Fitting an antibody to an acidic helical surface

A surface rich in carboxylates poses a chemical problem: its charged groups are well hydrated, and a binder that covers them must make up for the water it displaces. The site studied here, on a helix-turn-helix protein from Xanthobacteraceae, mixed aspartates and glutamates with a few aliphatic side chains and stretches of loop backbone. All structures and binding effects below were predicted by computer, and none was measured in an experiment.

Target sequence: MQFPPVSVRQIAAACALLGLTRSELSARAGVEDAILAGLDRAPPDDILIETLRQTLEAAGVDFIDGGAPGVRLRPPPEGLRADQLNASNDG

Starting antibody Fv: VH: EVQLVQSGAEVKKPGESLNISCKASGYTFTDHSMAWVRQLPGKGLEWMGIILIRSDVTRYSPSFQGQVTISADKSISTAYLQWRSLKASDSAVYYCARGKAGGFSFDLWGRGTLVTVSS VL: QSVLTQPPSVSGAPGQRVTISCAGSSSNIGGYNFVYWYQQLPGTAPKLLIYGNDKRASGVPDRFSGSKSGTSASLAITGLQAEDEADYYCQSLEVGGKILVVFGTGTKVTVL

Backbone model:
Amino acid sequence: MQFPPVSVRQIAAACALLGLTRSELSARAGVEDAILAGLDRAPPDDILIETLRQTLEAAGVDFIDGGAPGVRLRPPPEGLRADQLNASNDG
Amino acid sequence: EVQLVQSGAEVKKPGESLNISCKASGYTFTDHSMAWVRQLPGKGLEWMGIILIRSDVTRYSPSFQGQVTISADKSISTAYLQWRSLKASDSAVYYCARGKAGGFSFDLWGRGTLVTVSS
Amino acid sequence: QSVLTQPPSVSGAPGQRVTISCAGSSSNIGGYNFVYWYQQLPGTAPKLLIYGNDKRASGVPDRFSGSKSGTSASLAITGLQAEDEADYYCQSLEVGGKILVVFGTGTKVTVL
């Protein structure tokens, strides 16, 4: 059982670490800013949280589970820079 | 070189099982999502469901919930669409489509797999 | 399950402008979600044309443009050309309950 999923606060921290604006996150994840503002209300839909998690992980963060939840910037893989992980079109 | 290669056409009978595949190449499979889309003969596109590859989280259209299983094998960069029991009404073309960076912008599509179910 | 309603067909002469409407609701286009457009040439897979309401995908000519207003979206094709003859689908998210992907009913563009 993989619970709880990434929290709204971990998502906010990831954006801060990456220097992503809400507009940039919205564009990368393919959701409007208004949906992101709703994250603080009733438990958000798990697909929304996981879409944001996957989007932010692709942008270069790791989410840290367990007793001390957090986020950290991921160093680029050797021989491959992080910007090359998104070599296809913008979304 | 960035592409999705789908398994070949299938001719099946009602009640038979089926597993069709979609192999990704030229990009990091785990950084994206994969959707399956049905197109009945002469009809529009119908979203069947999506898998977020890194987490294996799935979401199905209510019309397909319980009818199909969507899965992925990260080790071979392949997504699957599976039926336990085909119906004649399942005759269609099935596309896989990549969601950019975990989103719902389907920026890369397979060529489709034609499935014909007839008695 | 909601659906995005498109006219079944539109037509125009070469060089003309055509528009394709995509009618949704407050729980999809009208609230929370981007609109995407796909072109499907005869006998081929769909191709992403417009993302984020109004941004053209790579390689898409600037005669294609998207817009969104209220609960509806529109795709405009100016300078209509023979190769634009295809089926066009809008797509968004439905968020009235669990998040679902929804496609439009599709519009066949015919070049006269």
């Amino acid at each position: 059982m993989q619970f709880p999923p990434v929290s709204v606060r971990q998502i906010a921290a990831a954006c801060a670490l990456l220097g992503l604006t809400r507009s940039e996150l919205s564009a990368r994840a393919g959701v409007e800013d208004a949906i992101l503002a709703g994250l603080d209300r009733a438990p958000p839909d798990d697909i929304l949280i996981e879409t944001l998690r996957q989007t932010l992980e692709a942008a270069g963060v790791d989410f840290i589970d367990g007793g001390a939840p957090g986020v950290r910037l991921r160093p680029p893989p050797e021989g491959l820079r992080a910007d090359q992980l998104n070599a296809s079109n913008d979304g | 070189e960035v592409q999705l290669v789908q398994s070949g056409a299938e001719v099946k009978k009602p009640g038979e099982s089926l597993n069709i595949s979609c192999k990704a190449s030229g990009y990091t499979f785990t950084d994206h999502s994969m959707a399956w889309v049905r197109q009945l003969p002469g009809k529009g596109l119908e979203w069947m469901g999506i898998i977020l590859i890194r987490s294996d989280v799935t979401r199905y259209s209510p019309s397909f919930q319980g009818q199909v299983t969507i899965s992925a094998d990260k080790s071979i960069s392949t997504a699957y669409l599976q039926w336990r029991s085909l119906k004649a009404s399942d005759s269609a073309v099935y596309y896989c489509a990549r969601g950019k960076a975990g989103g719902f912008s389907f920026d890369l599509w397979g060529r489709g797999t034609l499935v014909t179910v007839s008695s | 399950q909601s659906v995005l309603t498109q006219p079944p067909s539109v037509s125009g002469a070469p060089g003309q402008r055509v528009t394709i409407s995509c009618a949704g609701s407050s729980s999809n286009i009208g609230g929370y979600n981007f609109v995407y457009w796909y072109q499907q040439l005869p006998g081929t897979a769909p191709k992403l044309l417009i993302y984020g309401n109004d941004k053209r995908a790579s390689g898409v000519p600037d005669r294609f443009s998207g817009s969104k207003s209220g609960t509806s979206a529109s795709l405009a094709i100016t300078g209509l050309q023979a190769e634009d003859e295809a089926d066009y689908y809008c797509q968004s998210l439905e968020v009235g309950g669990k998040i679902l992907v929804v496609f439009g009913t599709g519009t066949k563009v015919t070049v006269l």

Antibody residues are marked HC (heavy chain) or LC (light chain) and numbered sequentially along each chain; unmarked residues belong to the target. At the outset, CDR-H2 faced Asp45, Asp46, Ile47, Glu50 and Glu57, CDR-H3 lay near Thr51 and Thr55, CDR-L1 covered the region from Gly30 to Ile35, and CDR-L3 reached Asp45 and Ile47. Each mutant was made from the incumbent, the best design so far, and compared with it.

HC Ser55Glu, in CDR-H2, was predicted to destabilize the complex severely. The serine had donated a hydrogen bond to Glu50, whereas the mutant gave no reliable pose. Glutamate probably removed that donor and set one negative charge against another. The starting design remained the incumbent.

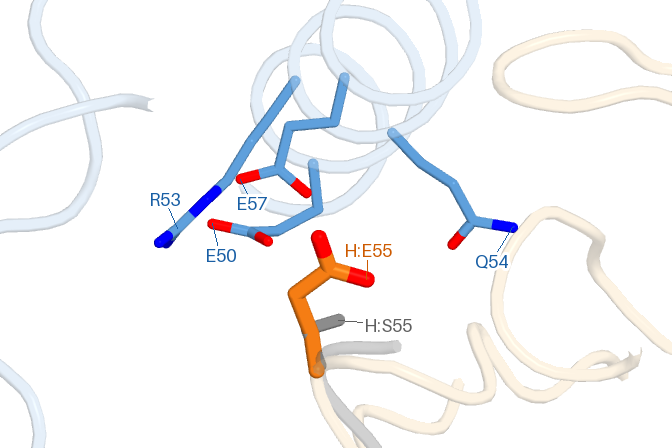
HC Ser55Glu laid onto the earlier pose near Glu50, Arg53, Gln54 and Glu57, with the old side chain gray, the new one orange and target residues blue. The close-ups each come from a single predicted structure, whose polar contacts are dashed; some don't hold up in repeat predictions, and the text doesn't count them.

With HC Gly102Ala, in CDR-H3, predicted affinity was essentially unchanged. Glycine had only grazed Thr51 and Gln54. Alanine packed against Gln54, but neighboring HC Ala101 lost its backbone hydrogen bond to Thr55, so gain and loss may have cancelled. The mutation was not kept.

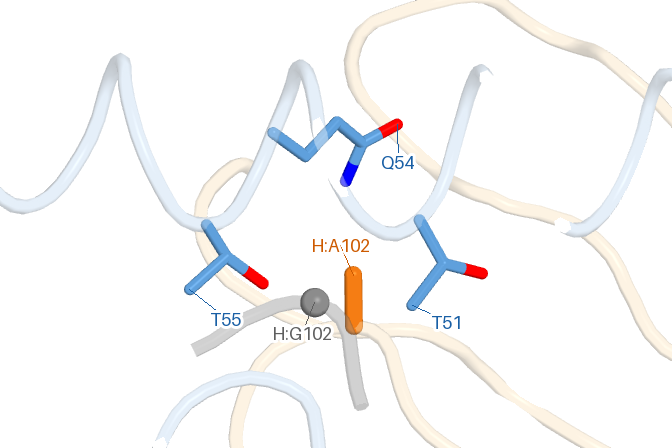
HC Gly102Ala with target Thr51, Gln54 and Thr55.

HC Ile53Thr also left predicted affinity about where it was, and was set aside. Both side chains at this CDR-H2 position only brushed Gln54, which suggests that their difference in polarity mattered little to the interface.

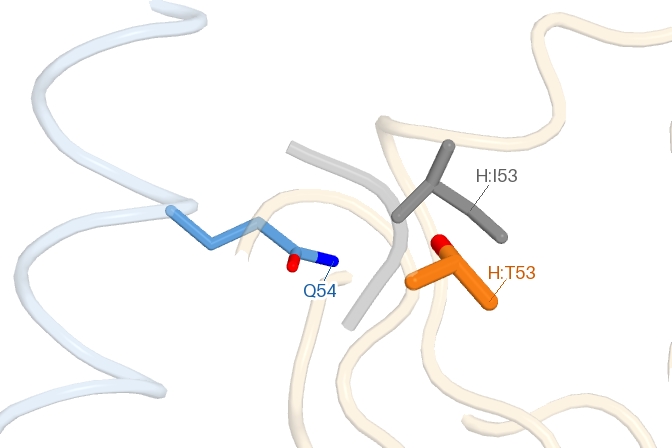
HC Ile53Thr with target Gln54.

For LC Ser58Leu, in CDR-L2, the predicted stability of the complex hardly moved. Neither residue made a lasting contact with the target, so the added hydrocarbon apparently had nothing to bury itself against. Serine stayed.

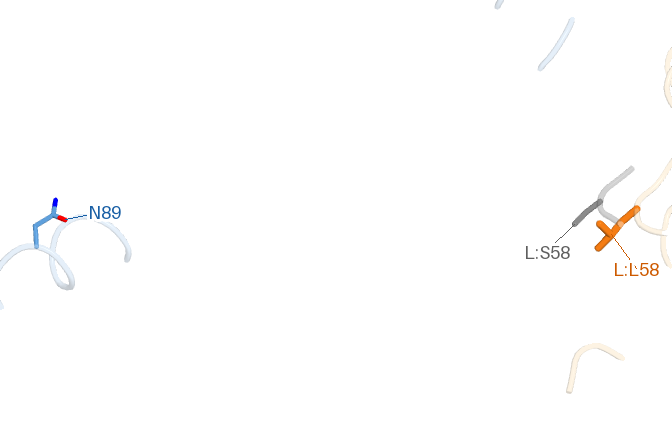
LC Ser58Leu with target Asn89.

HC Val57Phe, in CDR-H2, was predicted to stabilize the complex. Valine had packed against Glu50 alone, while the ring spanned Asp46, Ile47 and Glu50. HC Arg54 gained a backbone hydrogen bond to Gln54, although HC Leu52 lost touch with Ile47. Even acidic side chains have nonpolar methylene groups, and the ring probably profited from covering these together with the isoleucine. This mutant became the incumbent.

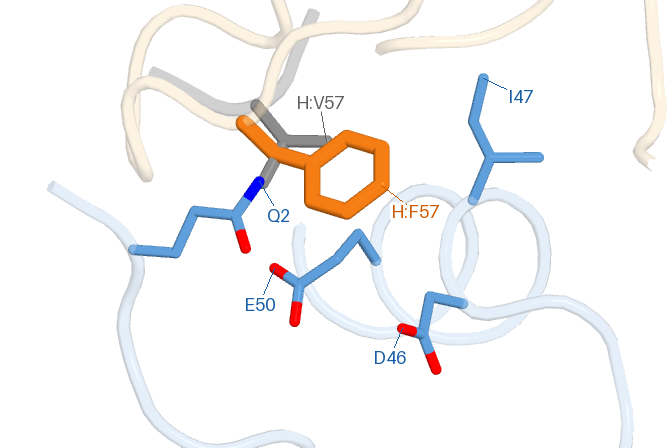
HC Val57Phe with target Gln2, Asp46, Ile47 and Glu50.

At the same position, HC Phe57Asp decreased predicted affinity sharply, and no convincing pose was found. The mutation gave up the ring's packing and presumably placed a carboxylate between Asp46 and Glu50, inviting repulsion much as HC Glu55 had. Phenylalanine was retained.

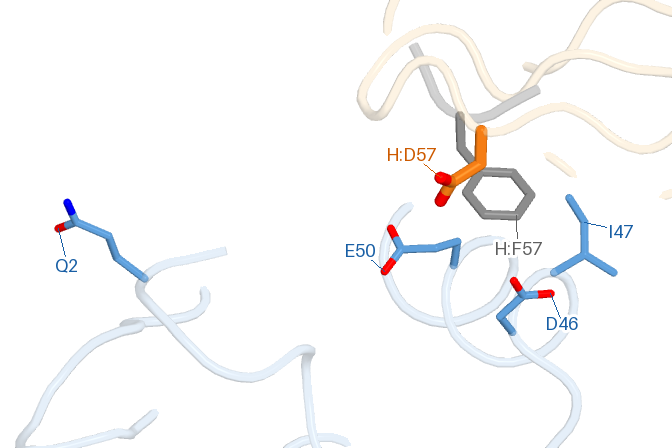
HC Phe57Asp with target Gln2, Asp46, Ile47 and Glu50.

HC Ala101Gly, in CDR-H3, made no appreciable difference to predicted affinity. In the incumbent, alanine made only glancing contact with Arg28 and Thr55; glycine formed a backbone hydrogen bond to Thr55. The methyl group seemed dispensable, but removing it brought no advantage, and alanine stayed.

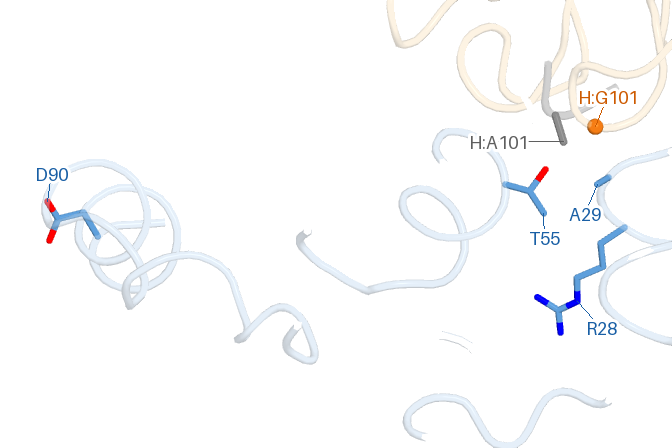
HC Ala101Gly with target Arg28, Ala29, Thr55 and Asp90.

Predicted affinity increased with LC Asn33Leu, in CDR-L1. Asparagine had scarcely reached Glu32 and Ile35, and leucine packed against both. CDR-H3 gained contacts too: HC Lys100 hydrogen-bonded to the backbone of Ala27 and packed against Gly30, while HC Gly102 made a backbone-to-backbone hydrogen bond with Ala29. Three packing contacts disappeared, those of HC Asp31 with Ala58, LC Tyr32 with Ala34 and LC Phe34 with Gly30. Leucine likely suited Ile35 better than an amide did, though the wider rearrangement may also have contributed. The double mutant became the incumbent.

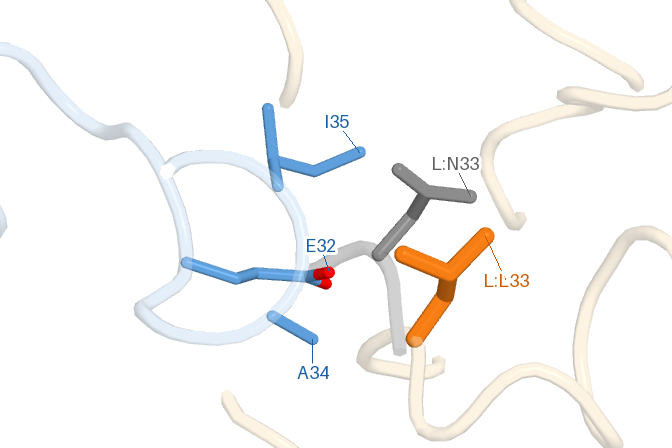
LC Asn33Leu with target Glu32, Ala34 and Ile35.

A large decrease in predicted affinity followed HC Arg59Ser, in CDR-H2. Arginine had formed salt bridges with Asp45 and Asp46 while packing against Ile47; serine kept only a faint touch on Ile47. The long, positive side chain had apparently served both the charged and the nonpolar parts of this patch, and it was kept.

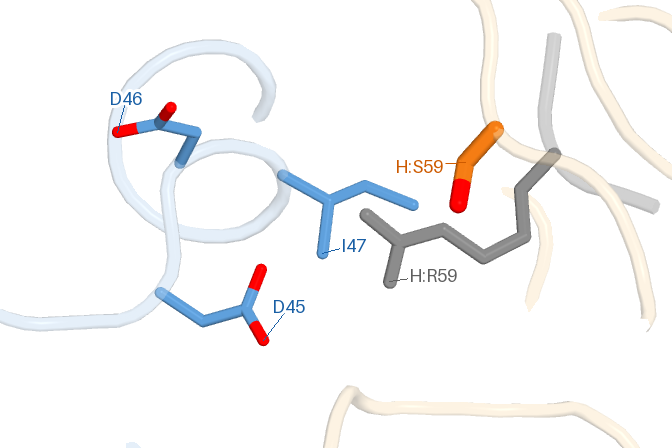
HC Arg59Ser with target Asp45, Asp46 and Ile47.

HC Phe104Ser, in CDR-H3, was predicted to destabilize the complex and was rejected. The ring, which had started against Ile47 and Thr51, by now rested on Val31. Serine instead hydrogen-bonded to the backbone of Gly30, a polar contact that seemingly could not repay the lost hydrophobic packing.

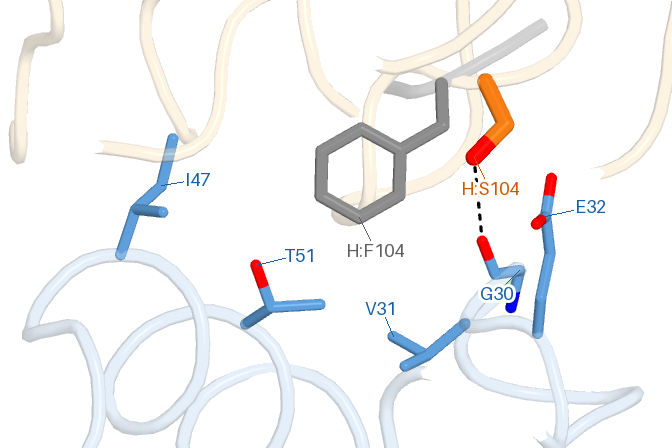
HC Phe104Ser with target Gly30, Val31, Glu32, Ile47 and Thr51.

LC Tyr36Asn, in CDR-L1, decreased predicted affinity, so tyrosine stayed. In the incumbent it only skimmed Glu32, and asparagine made no persistent contact, too small a difference to explain the result directly. However, HC Lys100 lost its contacts with Ala27 and Gly30, hinting that the tyrosine helped to position CDR-H3.

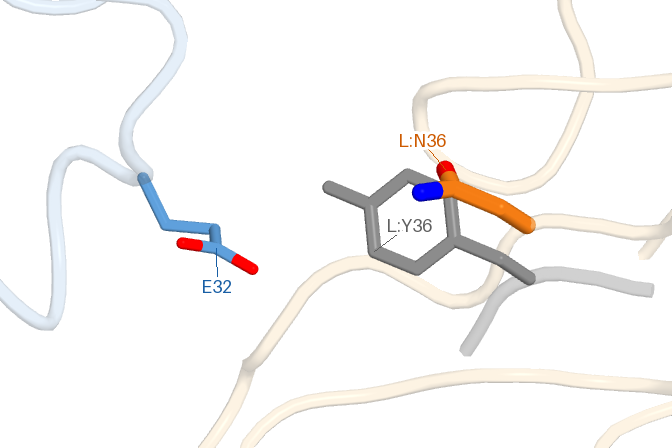
LC Tyr36Asn with target Glu32.

With HC Ala101Tyr, the complex was predicted to be less stable. Alanine had by this stage packed against Thr55. Tyrosine packed against Arg28 and made a backbone hydrogen bond to Thr55, and further backbone hydrogen bonds linked HC Asp31 to Gln54 and LC Leu33 to Glu32. Yet HC Lys100 and HC Gly102 lost their hold on Ala27, Ala29 and Gly30. Since glycine had been tolerated here earlier, the ring's bulk probably disturbed the loop. The incumbent stood.

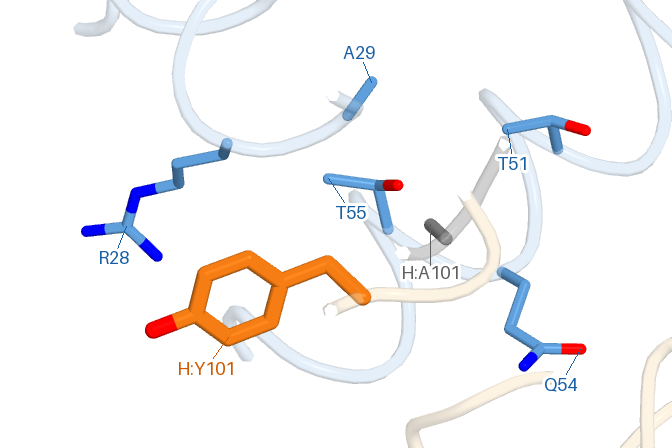
HC Ala101Tyr with target Arg28, Ala29, Thr51, Gln54 and Thr55.

HC Phe57Leu lowered predicted affinity and was discarded. Leucine touched the same Asp46, Ile47 and Glu50, and HC Leu52 regained Ile47, but the hydrogen bonds from HC Arg54 to Gln54, HC Lys100 to Ala27 and HC Gly102 to Ala29 were lost. As phenylalanine had also outperformed valine and aspartate, a broad, flat ring seemed to seat the antibody better than hydrophobicity alone could.

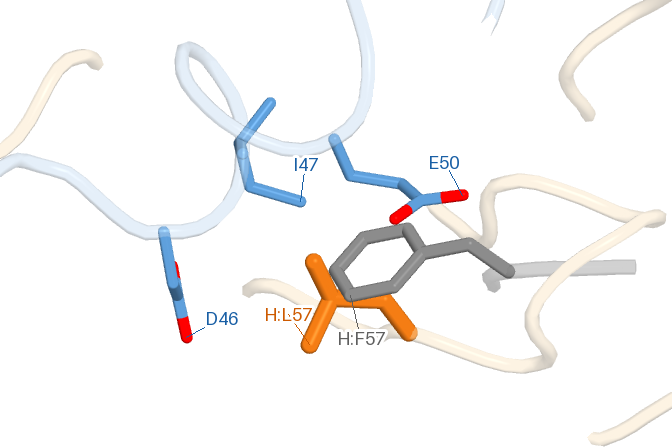
HC Phe57Leu with target Asp46, Ile47 and Glu50.

LC Ile99Ser, in CDR-L3, was predicted to destabilize the complex greatly. Isoleucine had packed against Ile35, Asp45 and Ile47 and made a backbone hydrogen bond to Asp45. Serine held no stable contact, and the pose shifted. CDR-H3 lost its contacts with Ala27, Ala29 and Gly30, and those gained with Thr51, Thr55 and Ala58 did not compensate. The isoleucine, apparently an anchor between two parts of the site, was retained.

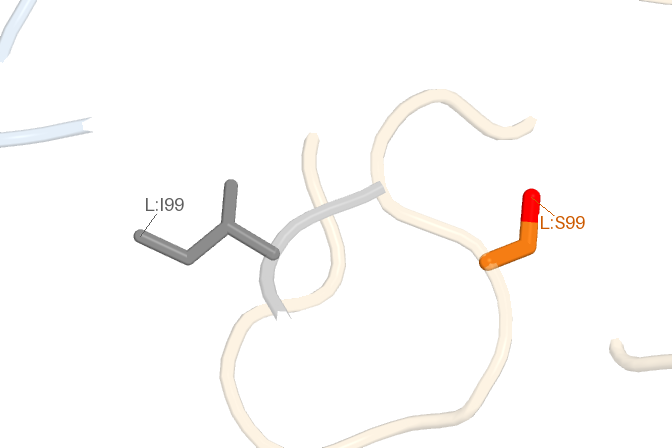
LC Ile99Ser, with the incumbent laid onto the mutant's pose and no target residue close enough to be drawn.

Predicted affinity fell steeply with HC Leu52Asn, in CDR-H2. Leucine had packed against Glu50, whereas asparagine lay against Gln54 in a shifted pose. HC Arg54 lost its hydrogen bond to Gln54, and HC Lys100 lost Ala27 and Gly30. The nonpolar contact with Glu50 had probably helped keep the loops in register, and leucine stayed.

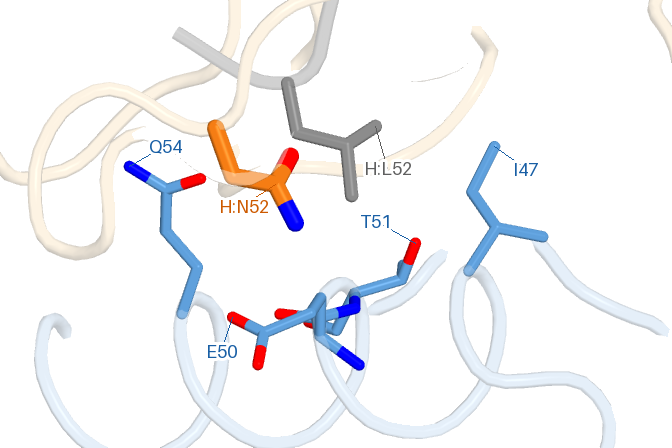
HC Leu52Asn with target Ile47, Glu50, Thr51 and Gln54.

The best design overall was therefore HC Val57Phe/LC Asn33Leu. Its predicted affinity was far higher than that of the starting antibody, although its modelled interface was only moderately confident.

Final antibody Fv: VH: EVQLVQSGAEVKKPGESLNISCKASGYTFTDHSMAWVRQLPGKGLEWMGIILIRSDFTRYSPSFQGQVTISADKSISTAYLQWRSLKASDSAVYYCARGKAGGFSFDLWGRGTLVTVSS VL: QSVLTQPPSVSGAPGQRVTISCAGSSSNIGGYLFVYWYQQLPGTAPKLLIYGNDKRASGVPDRFSGSKSGTSASLAITGLQAEDEADYYCQSLEVGGKILVVFGTGTKVTVL

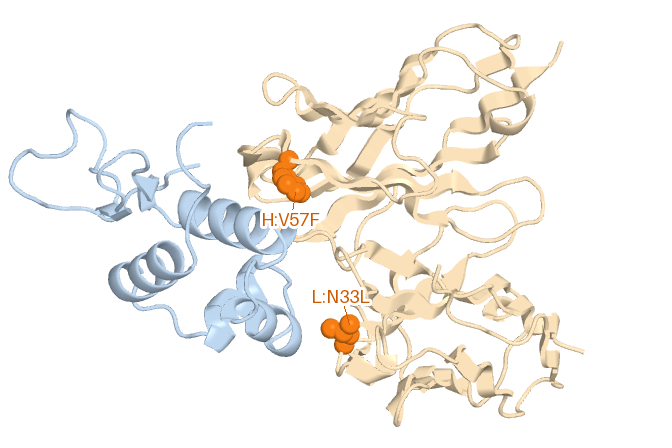
The final complex, with the target pale blue, the antibody pale orange and the side chains that differ from the start as orange spheres.

For this target, the predictions favored a positive charge at the aspartate pair, supported by nonpolar packing. The charge came from arginine at HC 59, facing Asp45 and Asp46. The packing came from an aromatic ring at HC 57 across Asp46, Ile47 and Glu50, leucine at HC 52 against Glu50, isoleucine at LC 99 between Ile35 and Ile47, leucine at LC 33 on Glu32 and Ile35, and phenylalanine at HC 104 on Val31. They also favored a small residue at HC 101 and tyrosine at LC 36, both apparently helping CDR-H3 stay against the backbone from Ala27 to Gly30. They disfavored carboxylates at HC 55 and HC 57 near Glu50, bulk at HC 101, and small polar replacements for the arginine or the hydrophobic anchors, even where these offered a new hydrogen bond.